# Mutational analysis of a minibinder designed against Cellulomonas Hcp

The target was the type VI secretion system tube protein Hcp from Cellulomonas.

Target sequence: MSTHAYLRIESVEGGSTDRHHEGWIEVRSFTWSETSGAGAGGHAAVSGRVTASPLVVTADVSVASPRLMVACARNERFDVAELEVVQAGENGGRPFLRWRLQDVVVSGYAVTAEDFLPVDTITLRFESLRFDVVPQQPDGTPGSPVTGEVDFTRPSR

Starting binder sequence: GKDVEKDLDLVIEQIKEQLEEAKKKGKLIEADKESISLSDGALIILEFTFANGSRIFHAVLFTSKKDAEKFLEKIKDVLKEFLEEN

All structures and effects on binding described here were computed, and none was measured.

## The binder's first helix, third strand and adjoining loop

The first variant combined Asp7Glu, in the binder's first helix, with Val60Phe, in its third strand. Neither original residue had assignable contacts, because the starting design, which served as the initial reference, could not be placed reliably on the target. Under Asp7Glu/Val60Phe, predicted binding was worse. The variant also lacked a dependable pose, so neither larger side chain could be singled out.

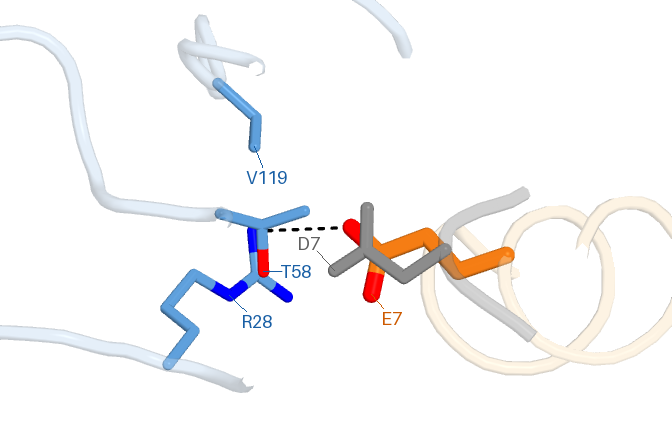
Asp7Glu near target Arg28, Thr58 and Val119, with the old side chain gray, the new one orange and target residues blue. In every panel, a dashed line is a polar contact in that particular model; some don't hold up in repeat predictions, and the text doesn't count them.

Ser54His exchanged a small polar residue in the third strand, with no established partner, for an imidazole ring. With it in place, predicted binding fell. The binder's position remained uncertain, leaving no structural explanation.

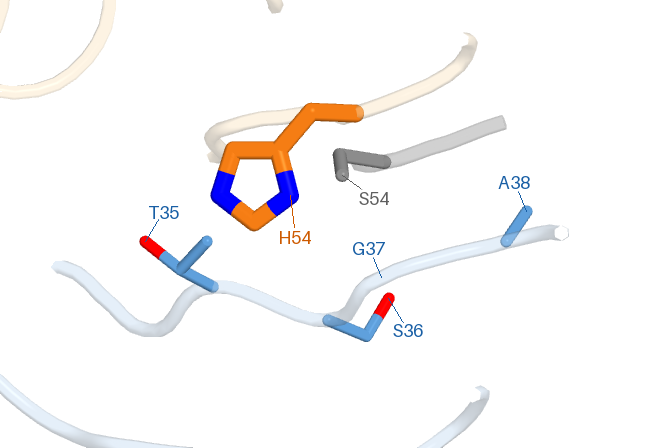
Ser54His near target Thr35, Ser36, Gly37 and Ala38.

Thr63Val replaced a hydroxyl with a methyl group in the loop after that strand, where the threonine had no known contacts. Predicted binding was about the same as for the reference. Val63 rested against target Arg28, but this brought no clear advantage, and the mutation was not kept.

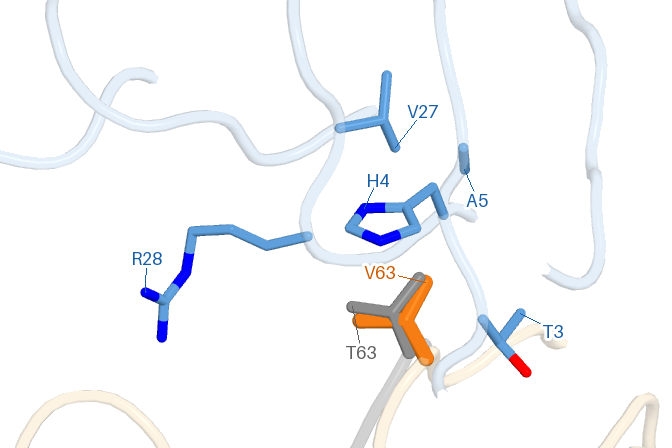
Thr63Val near target Thr3, His4, Ala5, Val27 and Arg28.

Arg55Ala removed a long, positively charged side chain from the third strand, again without defined contacts. Under this mutation, modelled binding was unaffected. No reliable pose emerged, and the arginine, though apparently dispensable at this stage, stayed.

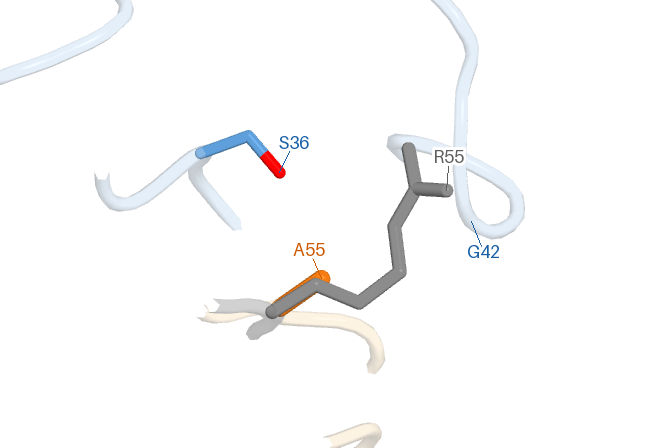
Arg55Ala near target Ser36 and Gly42.

Asp3Glu/Val60Thr lengthened an acidic side chain in the first helix and added polarity to the third strand, at two positions without identified partners. With the pair in place, predicted binding stayed level. Both mutations roughly preserved charge and shape, neither settled the pose, and they were set aside.

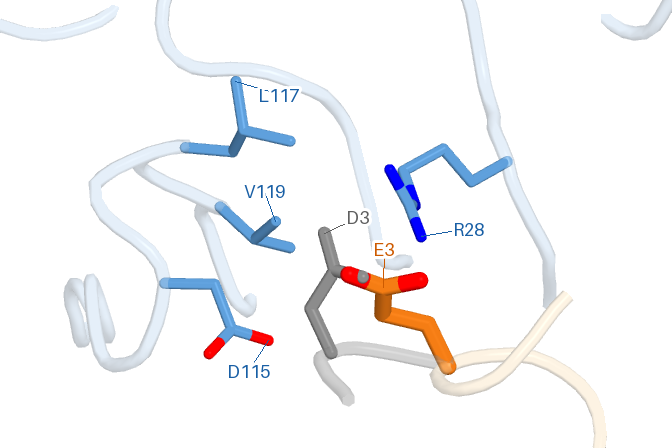
Asp3Glu near target Arg28, Asp115, Leu117 and Val119.

Leu61Val shortened a hydrophobic residue of the third strand whose contacts were likewise unresolved. Binding was predicted to be weaker than for the reference. Valine branches at the β-carbon, closer to the backbone than leucine does, but without a dependable complex the cause could not be traced.

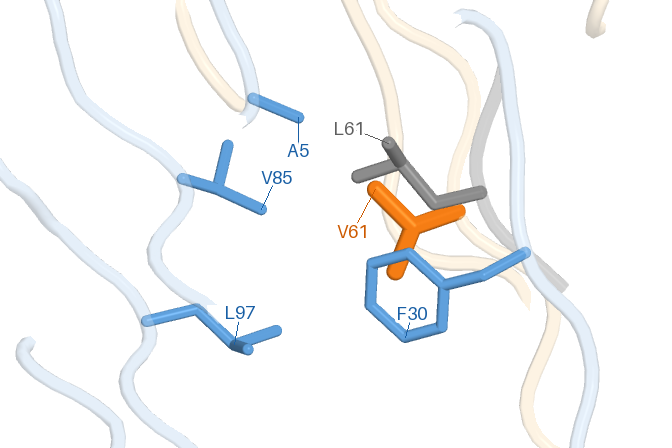
Leu61Val near target Ala5, Phe30, Val85 and Leu97.

Ile56Leu/Thr63Tyr moved a side-chain branch in the strand and put an aromatic ring in the loop. Neither original residue had a known partner. Under this pair, computed binding was worse. The placement was still ambiguous, and the two effects could not be separated.

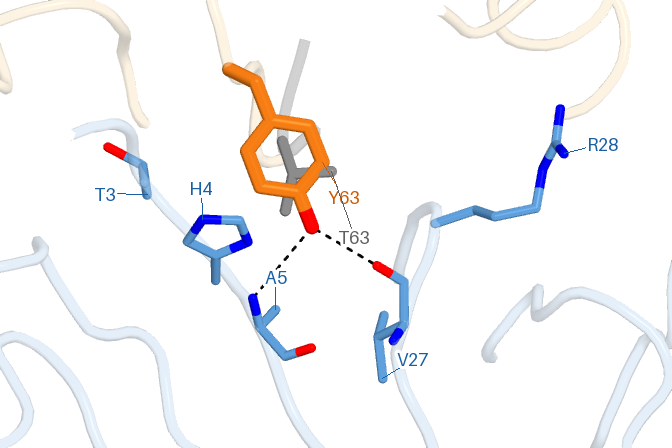
Thr63Tyr near target Thr3, His4, Ala5, Val27 and Arg28.

Phe57Val/Ala59Trp shifted aromatic bulk between two same-facing positions of the third strand, both without defined contacts. With these mutations in place, predicted binding rose, and the variant became the reference. A credible pose appeared, with backbone hydrogen bonds from binder Val57 to target Glu34 and from binder Trp59 to target Trp32, as in paired β-strands. Trp59 also formed a hydrogen bond with target Thr31 and packed against target Trp32 and Trp99. Valine's preference for strands and the added aromatic packing may both have helped, but neither mutation was tested alone.

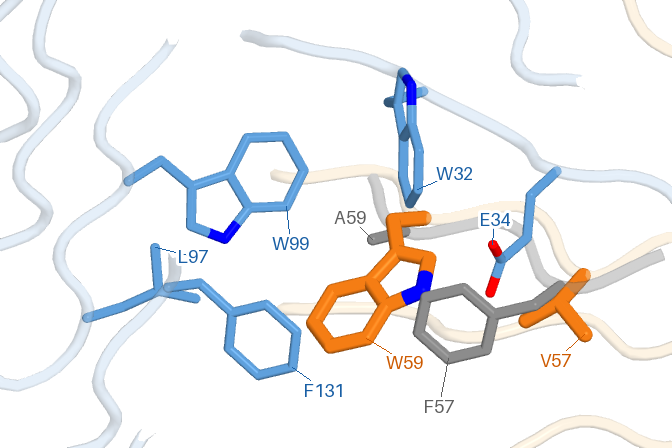
Phe57Val/Ala59Trp near target Trp32, Glu34, Leu97, Trp99 and Phe131.

## Contacts along the paired strands

Gln18Tyr/Gly53Leu altered a first-helix glutamine that hydrogen-bonded to target Ser33 and a third-strand glycine that grazed target Ser36 and Gly37. Predicted binding was weaker than for the reference. The pose became unreliable, possibly because tyrosine could not reproduce the hydrogen bond or because leucine did not fit where glycine had.

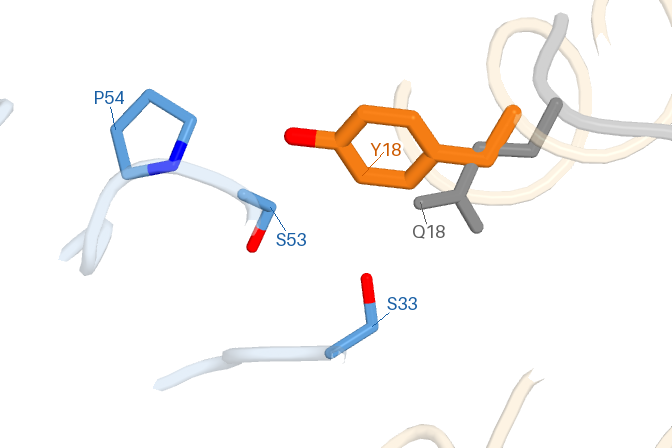
Gln18Tyr near target Ser33, Ser53 and Pro54.

Ile56Ala truncated a third-strand side chain that lay against target Thr35. Under this mutation, predicted binding was worse, and the binder no longer had a well-defined position. Isoleucine probably supplied both packing and a β-branched shape suited to a strand, a reading consistent with the earlier variant containing Ile56Leu.

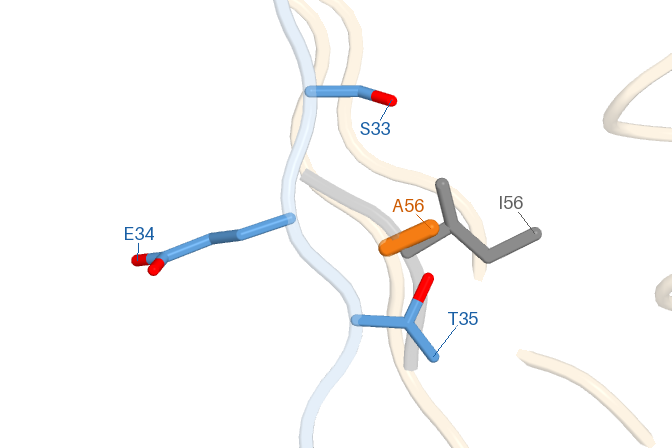
Ile56Ala near target Ser33, Glu34 and Thr35.

Leu38Ile/Leu61Thr changed two binder leucines. Leu38, in the first strand, packed against target Thr3 and Phe96, while Leu61 formed a backbone hydrogen bond with target Phe30 and packed against Phe30 and Val85. With both mutations in place, modelled binding fell. The binder adopted a different pose, in which Ile38 had no persistent contact and the Thr61 backbone paired with target Val46. Either mutation could have disturbed the original arrangement.

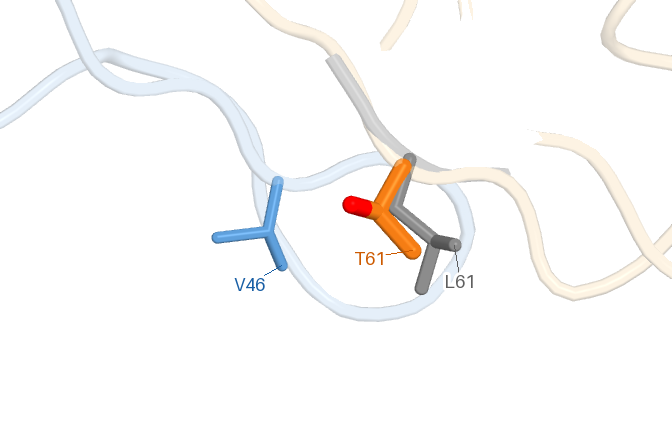
Leu61Thr near target Val46, with the previous binder superimposed on the new pose.

## The helix face and the neighboring strand

Asp7Ala removed a first-helix carboxylate that formed a salt bridge with target Arg28 and lay against target Thr58. Binding was predicted to be stronger than for the reference, and the mutation was carried forward. Ala7 packed against target Val119, and binder Asp3 gained hydrogen bonds to target Thr112 and Ala113. Meanwhile, binder Leu38 lost its packing with target Thr3, and binder Trp59 lost its packing with target Trp32 and Trp99. A small, helix-favoring residue probably let the helix settle against the target, outweighing these losses and that of the salt bridge.

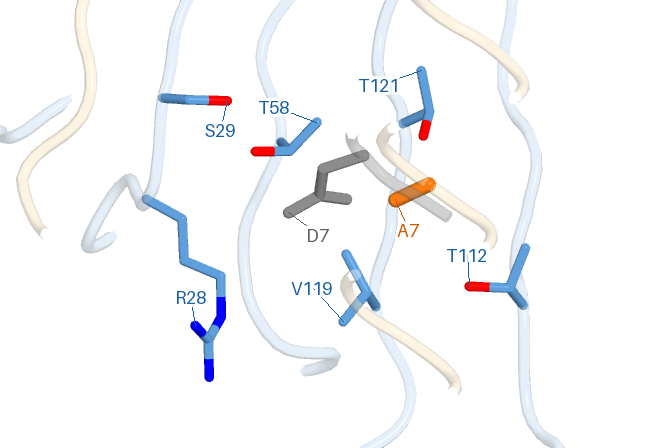
Asp7Ala near target Arg28, Ser29, Thr58, Thr112, Val119 and Thr121.

Leu61Gly deleted the binder side chain that packed against target Phe30 and Val85. Under this mutation, predicted binding was essentially unaffected, and the reference was retained. The backbone bond to Phe30 survived. Binder Leu43 now touched Phe30, and binder Trp59 touched target Trp32 and Phe131, perhaps compensating, although binder Asp3 lost its new hydrogen bonds. Because glycine was tolerated, the earlier valine and threonine variants may have suffered from β-branching rather than lost bulk, though the threonine was never tested alone.

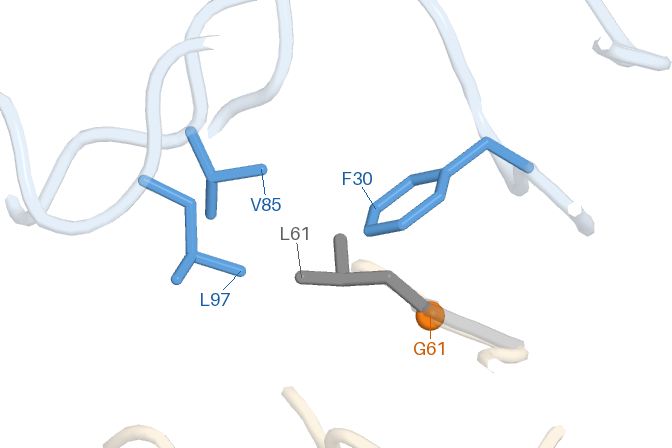
Leu61Gly near target Phe30, Val85 and Leu97.

Ala7Pro/Phe62Ile replaced the helix alanine touching target Val119 and a third-strand phenylalanine resting on target Ser29. With the pair in place, predicted binding fell. Pro7 contacted target Thr58 and Val119, but Ile62 only brushed target Arg28 and Ser29. Binder Asp3 lost its contacts with target Thr112 and Ala113, while binder Leu38 and Trp59 gained packing. Proline, which lacks a backbone NH, may have distorted the helix, although the loss of the aromatic ring could also have contributed.

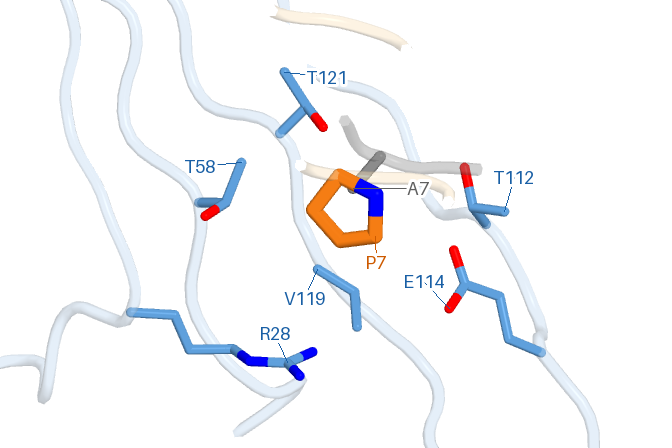
Ala7Pro near target Arg28, Thr58, Thr112, Glu114, Val119 and Thr121.

Leu10Ile/His58Arg changed a first-helix leucine in marginal contact with target Ala110, Thr112 and Thr121, and a third-strand histidine packed against target Ser33. Predicted binding was far stronger than for the reference, and both mutations were kept. Ile10 packed against Thr121, and Arg58 retained the Ser33 contact while hydrogen-bonding to target Thr31 and Ser33. Binder Val11 lost its contact with Thr31. Arginine's reach and multiple donors plausibly suited these hydroxyl-bearing residues, but its contribution was not separated from that of the isoleucine.

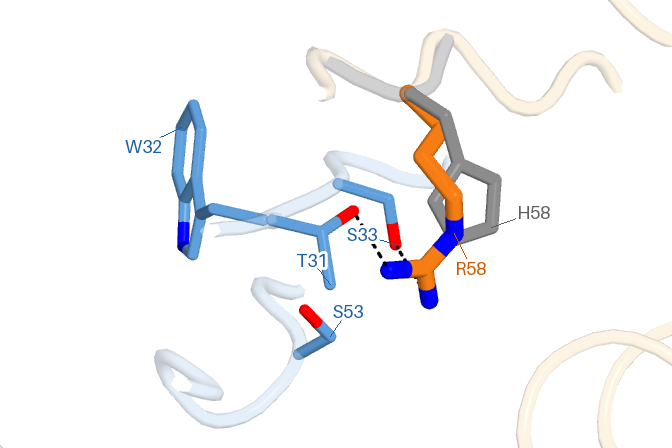
His58Arg near target Thr31, Trp32, Ser33 and Ser53.

## Requirements of the Hcp interface

The best design overall carried Asp7Ala/Leu10Ile/Phe57Val/His58Arg/Ala59Trp. Its interface was modelled with confidence, and its predicted binding was far better than that of the starting design.

Final binder sequence: GKDVEKALDIVIEQIKEQLEEAKKKGKLIEADKESISLSDGALIILEFTFANGSRIVRWVLFTSKKDAEKFLEKIKDVLKEFLEEN

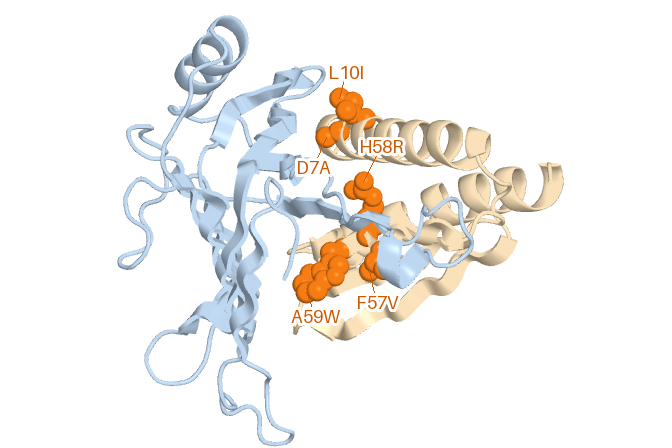
The whole final complex, with the target pale blue, the binder pale orange and side chains that differ from the start as orange spheres.

The predictions favored a binder that paired its backbone with the target strand from Arg28 to Ser36, through binder positions 55, 57, 59, 61 and 63. Along this segment they favored valine at 57 together with tryptophan at 59, although the tryptophan's packing varied between models. They also favored isoleucine at 56 against target Thr35 and, alongside Ile10, a long hydrogen-bond donor at 58 facing target Thr31 and Ser33. Position 61 accepted leucine or glycine.

On the first helix, the favored residues were a small nonpolar one at 7 against target Val119 and isoleucine at 10 against target Thr121. In the final model, binder Asp3 hydrogen-bonded to the target backbone from Ala113 to Asp115, and binder Gln18 bonded to target Ser33. Binder Lys6 and Asp67 formed salt bridges with target Glu114 and Arg28, respectively, and binder residues 38 to 40 engaged the target's N-terminus.

The predictions argued against an acidic residue at binder position 7, histidine at 54, alanine at 56 and β-branching at 61. Proline at 7 and bulky replacements at 18, 53, 60 or 63 also appeared best avoided, though each was tested only alongside another mutation.